User: The target is FliS, a flagellar secretion chaperone from Bacillota, and the binder is a nanobody.

Target sequence: MNAFTTADVYKNQQVLTAPPEQLTLMLYNGAIRFINECIHAINEGKVEKAHNANIRTQQIISELMTTLDMQYDISKNLMALYDYIQYRLQMGNVKKDVAQMEEAKGLVTELRDTWLQAMKLARKERGADASDQAYARQRHG

Starting nanobody: QLQLVESGGGLVQAGGSMRLSCAASRNIDFLAMGWHRQAPGKQRELVAKIVFTILLYADSVKGRFTISRDNTKNTVYLQMNSLKVEDTAVYYCAANDNEENQDYWGQGTQVTVSS

This is the structural model for those sequences.
Amino acid sequence: MNAFTTADVYKNQQVLTAPPEQLTLMLYNGAIRFINECIHAINEGKVEKAHNANIRTQQIISELMTTLDMQYDISKNLMALYDYIQYRLQMGNVKKDVAQMEEAKGLVTELRDTWLQAMKLARKERGADASDQAYARQRHG
Amino acid sequence: QLQLVESGGGLVQAGGSMRLSCAASRNIDFLAMGWHRQAPGKQRELVAKIVFTILLYADSVKGRFTISRDNTKNTVYLQMNSLKVEDTAVYYCAANDNEENQDYWGQGTQVTVSS
Repeated sequence: MNAFTTADVYKNQQVLTAPPEQLTLMLYNGAIRFINECIHAINEGKVEKAHNANIRTQQIISELMTTLDMQYDISKNLMALYDYIQYRLQMGNVKKDVAQMEEAKGLVTELRDTWLQAMKLARKERGADASDQAYARQRHG
Repeated sequence: QLQLVESGGGLVQAGGSMRLSCAASRNIDFLAMGWHRQAPGKQRELVAKIVFTILLYADSVKGRFTISRDNTKNTVYLQMNSLKVEDTAVYYCAANDNEENQDYWGQGTQVTVSS
């Protein structure tokens, strides 16, 4: 019989207090996982499973949108990108179109990889290395 | 609405280069834009897409094709290098207006790569 434990309370507190960088990475990885589940379900003809995985993906993208601080110019670009991904997911769901799901996956994958590089460069910036900033701009642009 | 006009297609020898242009009838700052192609007997496929700062490429063209844009000219480009016969297709410019959730397509331009 399962009891509510101190570990369960701590896990809930950790989720609520996770740093934004780690939350964002978890959301990107979750989205990619559910897109893969959607594609697999489409290819197996399991329409309800494909729909449910697609909806979970769209919920994750919506969560990413709520993490944006719109004071920054990059957040405007990210919001527009997330809106576009939502559109591809919605059309991919309506038409059960693997190609649109693959495009959405490609975009989320590029965002995750860019986010990982930004996290690495942020650690180096605490070490006062200006050359890493030029590298990060080149990778993003 | 949004009109897309492709140019730059034609005949090129394998190993050669070609640049396609797609002029949009209005500002492209917040459009997702890209190139798709359709070879004879095949389905249309994504070639390259630029969404703000994110670039996507089909695996078959990575390292050979480069998508770029000039917002002051409302134009998106596809630089195609090291062309192969299998790159022969009709190339379509595509755009998505995020606010309207509407896909727009050009009429296409033929690219033929001869051996």

Where is the binding site?

Expert: The modelled site is a helical surface of FliS, with residues drawn from Asn77 to Gln90 and from Glu103 to Leu111. Numbering runs sequentially along each chain, without an antibody scheme. Every structure, gain, loss and neutral effect here is computed rather than measured.

User: What is the verdict on the first trial, N96D?

Expert: Neutral, by prediction. In CDR3, binder Asn96 rests against target Tyr84 and Tyr87. Aspartate adds a hydrogen bond to target Tyr84 and a salt bridge to Arg88, but sits near the target's negative Glu103. Binder residues 96 and 101 also lose target Tyr87, while binder Asn98 picks it up. The gains and costs may cancel, and the start remains the parent sequence.

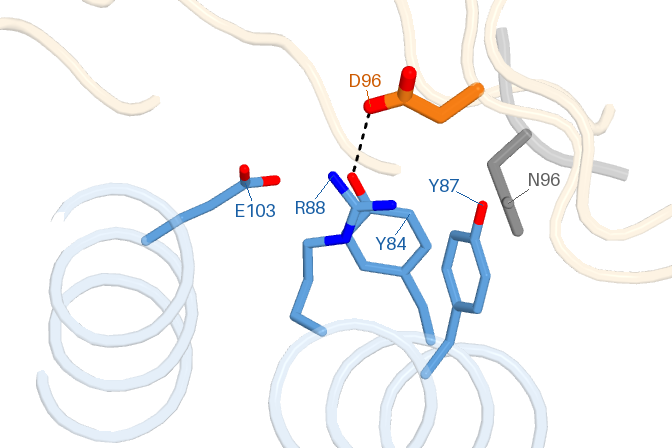
N96D is shown with the old side chain in gray, the new one in orange, and target Tyr84, Tyr87, Arg88 and Glu103 in blue. Only one of the repeated predictions is pictured each time, with dashes for its possible hydrogen bonds; the discussion ignores those that don't recur across predictions.

User: True or false: N101F strengthens binding to the target.

Expert: False; predicted binding gets weaker. Binder Asn101, in CDR3, touches target Tyr87 and hydrogen-bonds to it through its own backbone. The phenylalanine variant cannot be placed reliably, so its contacts offer no explanation.

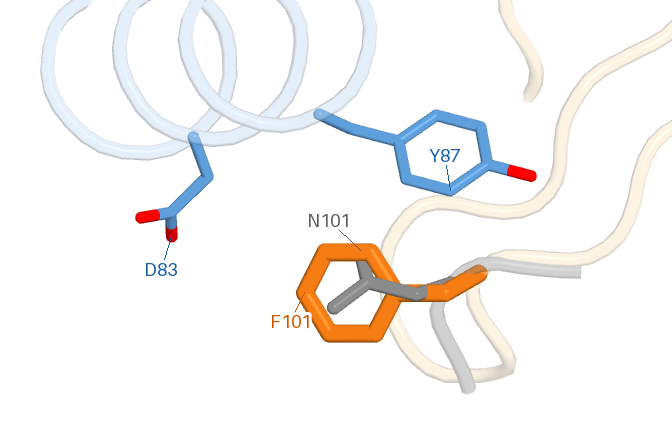
N101F is shown with target Asp83 and Tyr87.

User: Does the D103E variant bind more tightly than the parent sequence?

Expert: No, it is predicted to bind less tightly. Binder Asp103, in CDR3, forms a salt bridge with target Arg88. Glutamate keeps the charge but is one methylene longer, which suggests that reach matters, although there is no dependable structure to show how.

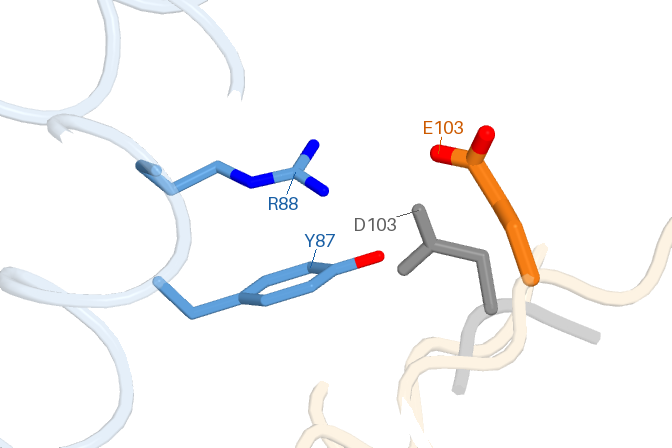
D103E is shown with target Tyr87 and Arg88.

User: And the verdict on D103N?

Expert: Detrimental, as computed. Asparagine is about the size of aspartate but lacks the charge for a salt bridge with target Arg88. That is a plausible cost, though this variant's placement is also uncertain.

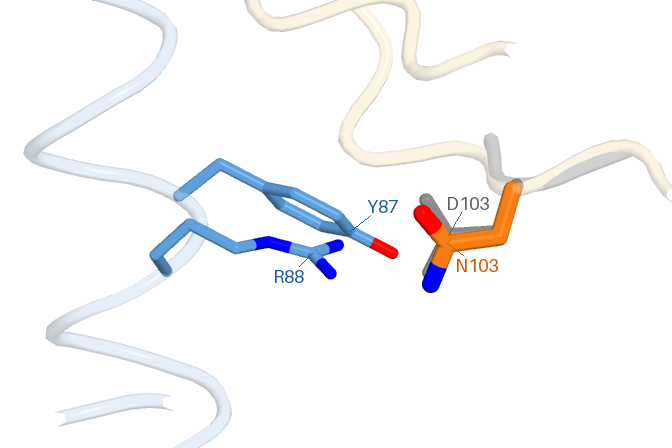
The D103N variant is laid onto the parent's pose, beside target Tyr87 and Arg88.

User: True or false: N101R strengthens binding.

Expert: True, predicted binding improves greatly. Arginine keeps the contact and backbone hydrogen bond with target Tyr87, and its long, positive side chain adds a salt bridge to target Asp83. That pairing probably outweighs binder Asn96 losing touch with Tyr87. N101R joins the parent sequence.

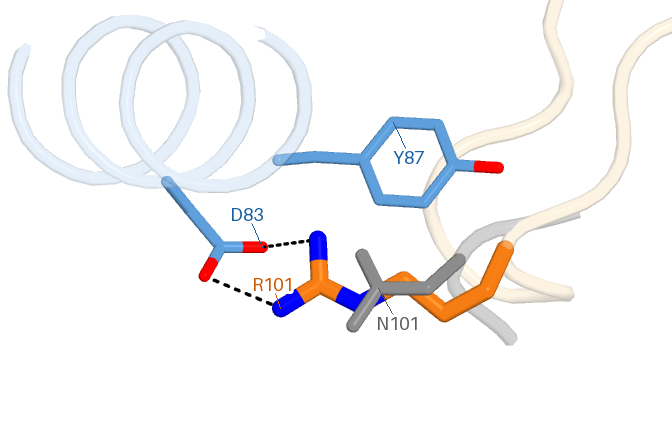
N101R is shown with target Asp83 and Tyr87.

User: Does the K49Y variant bind more tightly than this new parent?

Expert: No, far less tightly, according to the prediction. Binder Lys49, in CDR2, forms a salt bridge with target Glu103, despite lying near the positive target Arg88. A bulky, neutral tyrosine cannot replace that bridge, which may explain the drop, but the variant's binding geometry is unresolved.

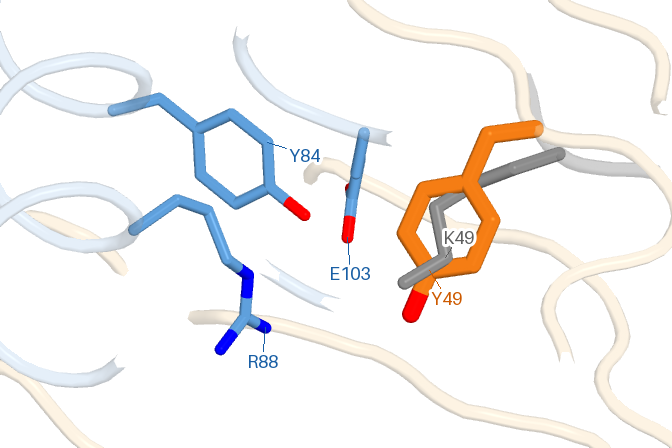
K49Y is shown with target Tyr84, Arg88 and Glu103.

User: Verdict on N96L?

Expert: Strongly detrimental, by prediction. Binder Asn96 touches target Tyr84 in this parent. Leucine touches both Tyr84 and Tyr87, while binder Asn98 loses its contact with Tyr84. Since aspartate is tolerated in the starting design, position 96 may prefer a small polar side chain to added hydrophobic contact.

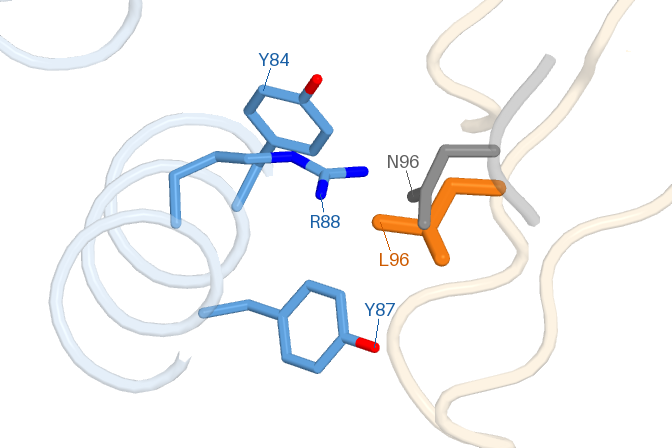
N96L is shown with target Tyr84, Tyr87 and Arg88.

User: True or false: D103Y strengthens binding.

Expert: False; computed binding gets much weaker. The substitution replaces the charged partner of target Arg88 with a large aromatic ring. Both lost charge and added bulk could hurt, but the modelled complex is too uncertain to separate them.

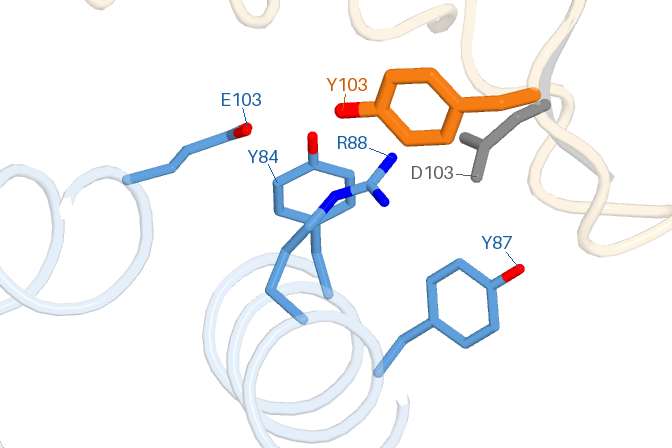
The D103Y variant is laid onto the parent's pose, with target Tyr84, Tyr87, Arg88 and Glu103.

User: Does the A32V variant bind more tightly than the parent sequence?

Expert: Yes, it is expected to bind more tightly. Binder Ala32, in CDR1, lies against target Tyr84, and valine keeps the same partner. Its two extra methyl groups probably fill the space beside the ring more fully. A32V is carried forward with N101R.

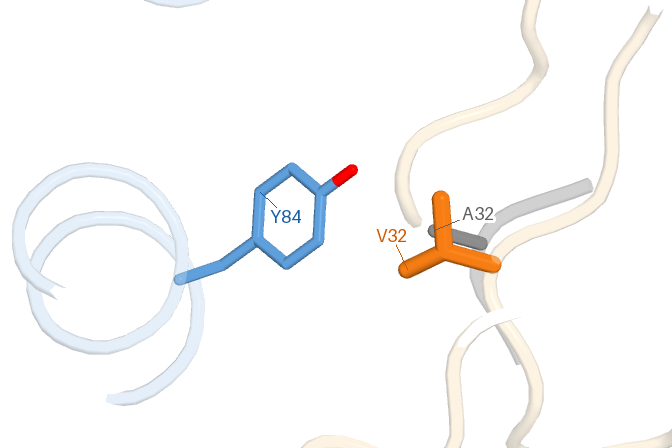
A32V is shown with target Tyr84.

User: What is the verdict on L56N?

Expert: Strongly detrimental, as modelled. Binder Leu56, in CDR2, covers target Gly106 and Leu107. Asparagine makes no consistent contact with the target, and the nanobody sits differently. A polar amide seems poorly suited to this nonpolar patch.

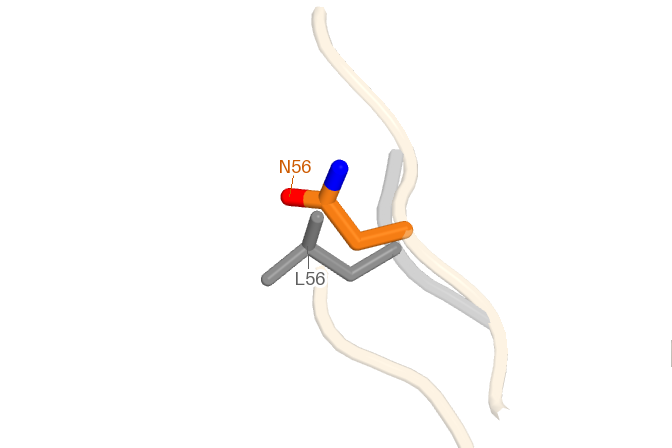
L56N is shown with the old binder laid onto the new pose and no target residue close enough to draw.

User: True or false: D103E strengthens binding now that the parent carries A32V+N101R.

Expert: False; predicted binding gets much weaker. In this parent, binder Asp103 pairs with target Arg88 and hydrogen-bonds to target Tyr87. Glutamate keeps the salt bridge but loses the hydrogen bond, and binder Arg101 loses its backbone bond to Tyr87 too. The extra length appears to disturb the surrounding network even with the charge preserved.

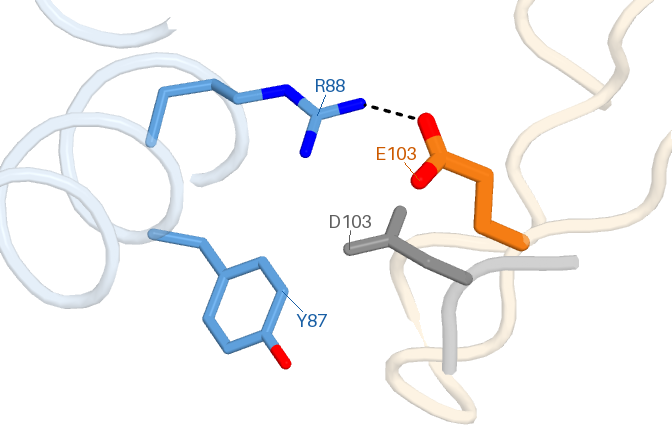
D103E is shown beside target Tyr87 and Arg88.

User: Does the F52V variant bind more tightly than the parent sequence?

Expert: Yes, more tightly, by prediction. Binder Phe52, in CDR2, contacts target Ala80 and Leu81. Valine keeps both and adds target Asn77, so the smaller hydrophobic side chain may let the loop settle closer to the helix. The parent sequence now carries A32V+F52V+N101R.

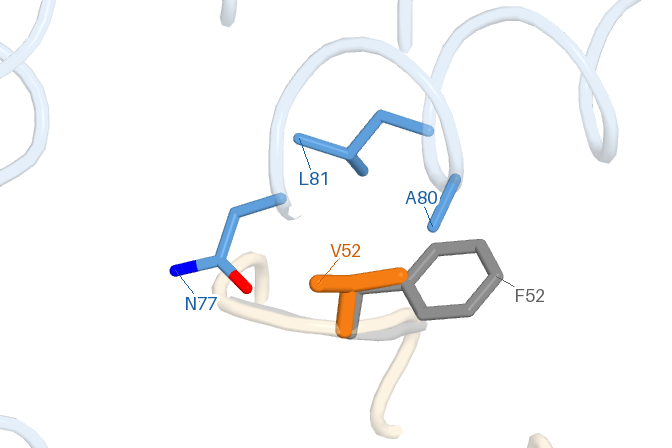
F52V is shown with the old binder laid onto the new pose, beside target Asn77, Ala80 and Leu81.

User: Verdict on I54M?

Expert: Detrimental, as computed. Binder Ile54, in CDR2, nestles among target Leu81, Leu107, Glu110 and Leu111. Methionine meets the same residues, so the contacts alone do not explain the loss. Its flexible chain may fit less snugly than branched isoleucine.

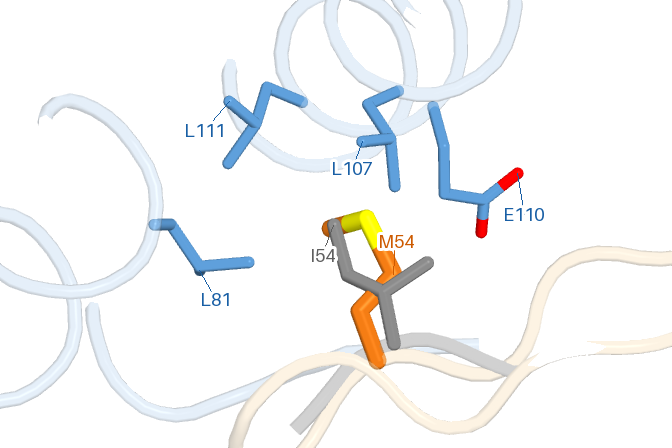
I54M is shown with target Leu81, Leu107, Glu110 and Leu111.

User: True or false: N98F strengthens binding.

Expert: False; modelled binding gets weaker. Binder Asn98, in CDR3, touches target Tyr84 and hydrogen-bonds to both the backbone and side chain of target Asp83. Phenylalanine lies against target Ala80, Asp83 and Tyr84 but cannot make those bonds. Binder Arg101 also trades its hydrogen bond to the Asp83 backbone for one to target Gln90, and binder Asn96 gains contact with target Tyr87. The new contacts apparently do not repay the bonds lost around Asp83.

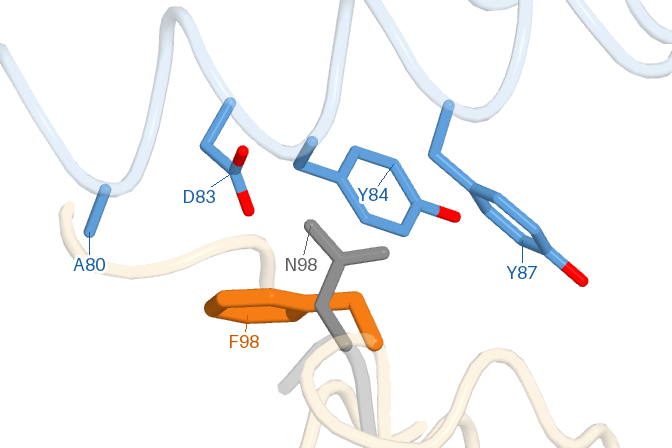
N98F is shown with target Ala80, Asp83, Tyr84 and Tyr87.

User: Does the T53R variant bind more tightly than the parent sequence?

Expert: No, it is predicted to bind far less tightly. Binder Thr53, in CDR2, sits against target Asn77, which arginine only grazes. A long, charged side chain may be awkward here, though that small change in contact hardly accounts for so large a loss.

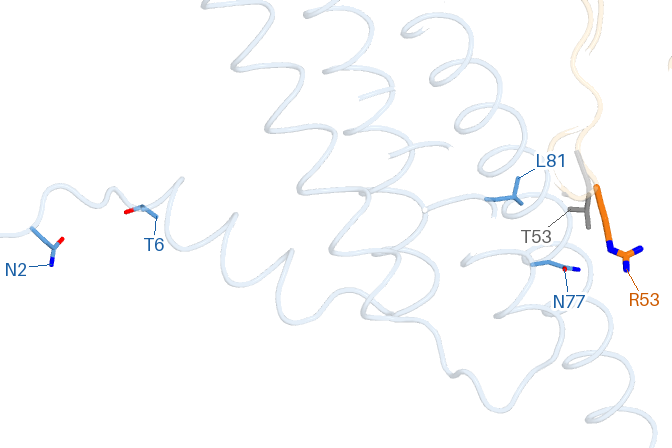
T53R is shown with target Asn2, Thr6, Asn77 and Leu81.

User: Which design ranks best overall?

Expert: The A32V+F52V+N101R variant, which is predicted to bind far better than the start and has a confidently modelled interface.

Its sequence: QLQLVESGGGLVQAGGSMRLSCAASRNIDFLVMGWHRQAPGKQRELVAKIVVTILLYADSVKGRFTISRDNTKNTVYLQMNSLKVEDTAVYYCAANDNEERQDYWGQGTQVTVSS

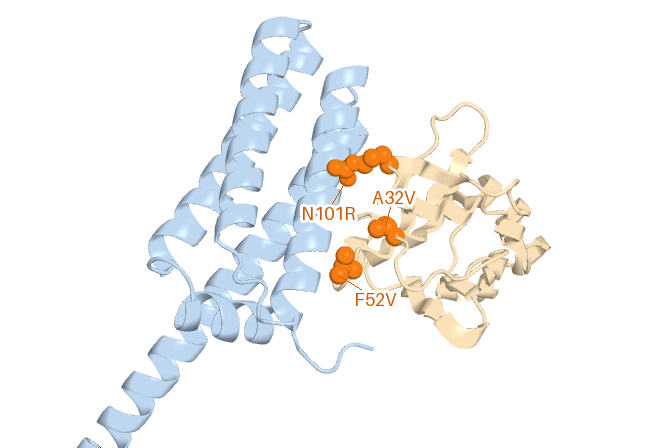
The whole final complex is shown with the target in pale blue, the binder in pale orange and the A32V+F52V+N101R side chains as orange spheres.

User: What does this target want from a binder?

Expert: The predictions favor branched hydrophobic side chains in CDR1 and CDR2. Binder Val32 meets target Tyr84, while binder Val51, Val52, Ile54 and Leu56 cover the patch around target Ala80, Leu81, Leu107 and Leu111. Val51 is supported by its contacts alone, since no trial varies it.

They also favor matched charges: binder Lys49 with target Glu103, binder Arg101 with target Asp83, and binder Asp103 with target Arg88. Compact polar residues complete the interface, with binder Thr53 at target Asn77, binder Asn96 at target Tyr84, and binder Asn98 hydrogen-bonded to target Asp83.

On the binder, the predictions argue against the aromatic replacements tried at 49, 98, 101 and 103, and against lengthening or neutralizing Asp103. They also disfavor arginine at 53, methionine at 54, asparagine at 56 and leucine at 96. Overall, they favor side chains whose size and polarity match the local surface over those that simply touch more of it.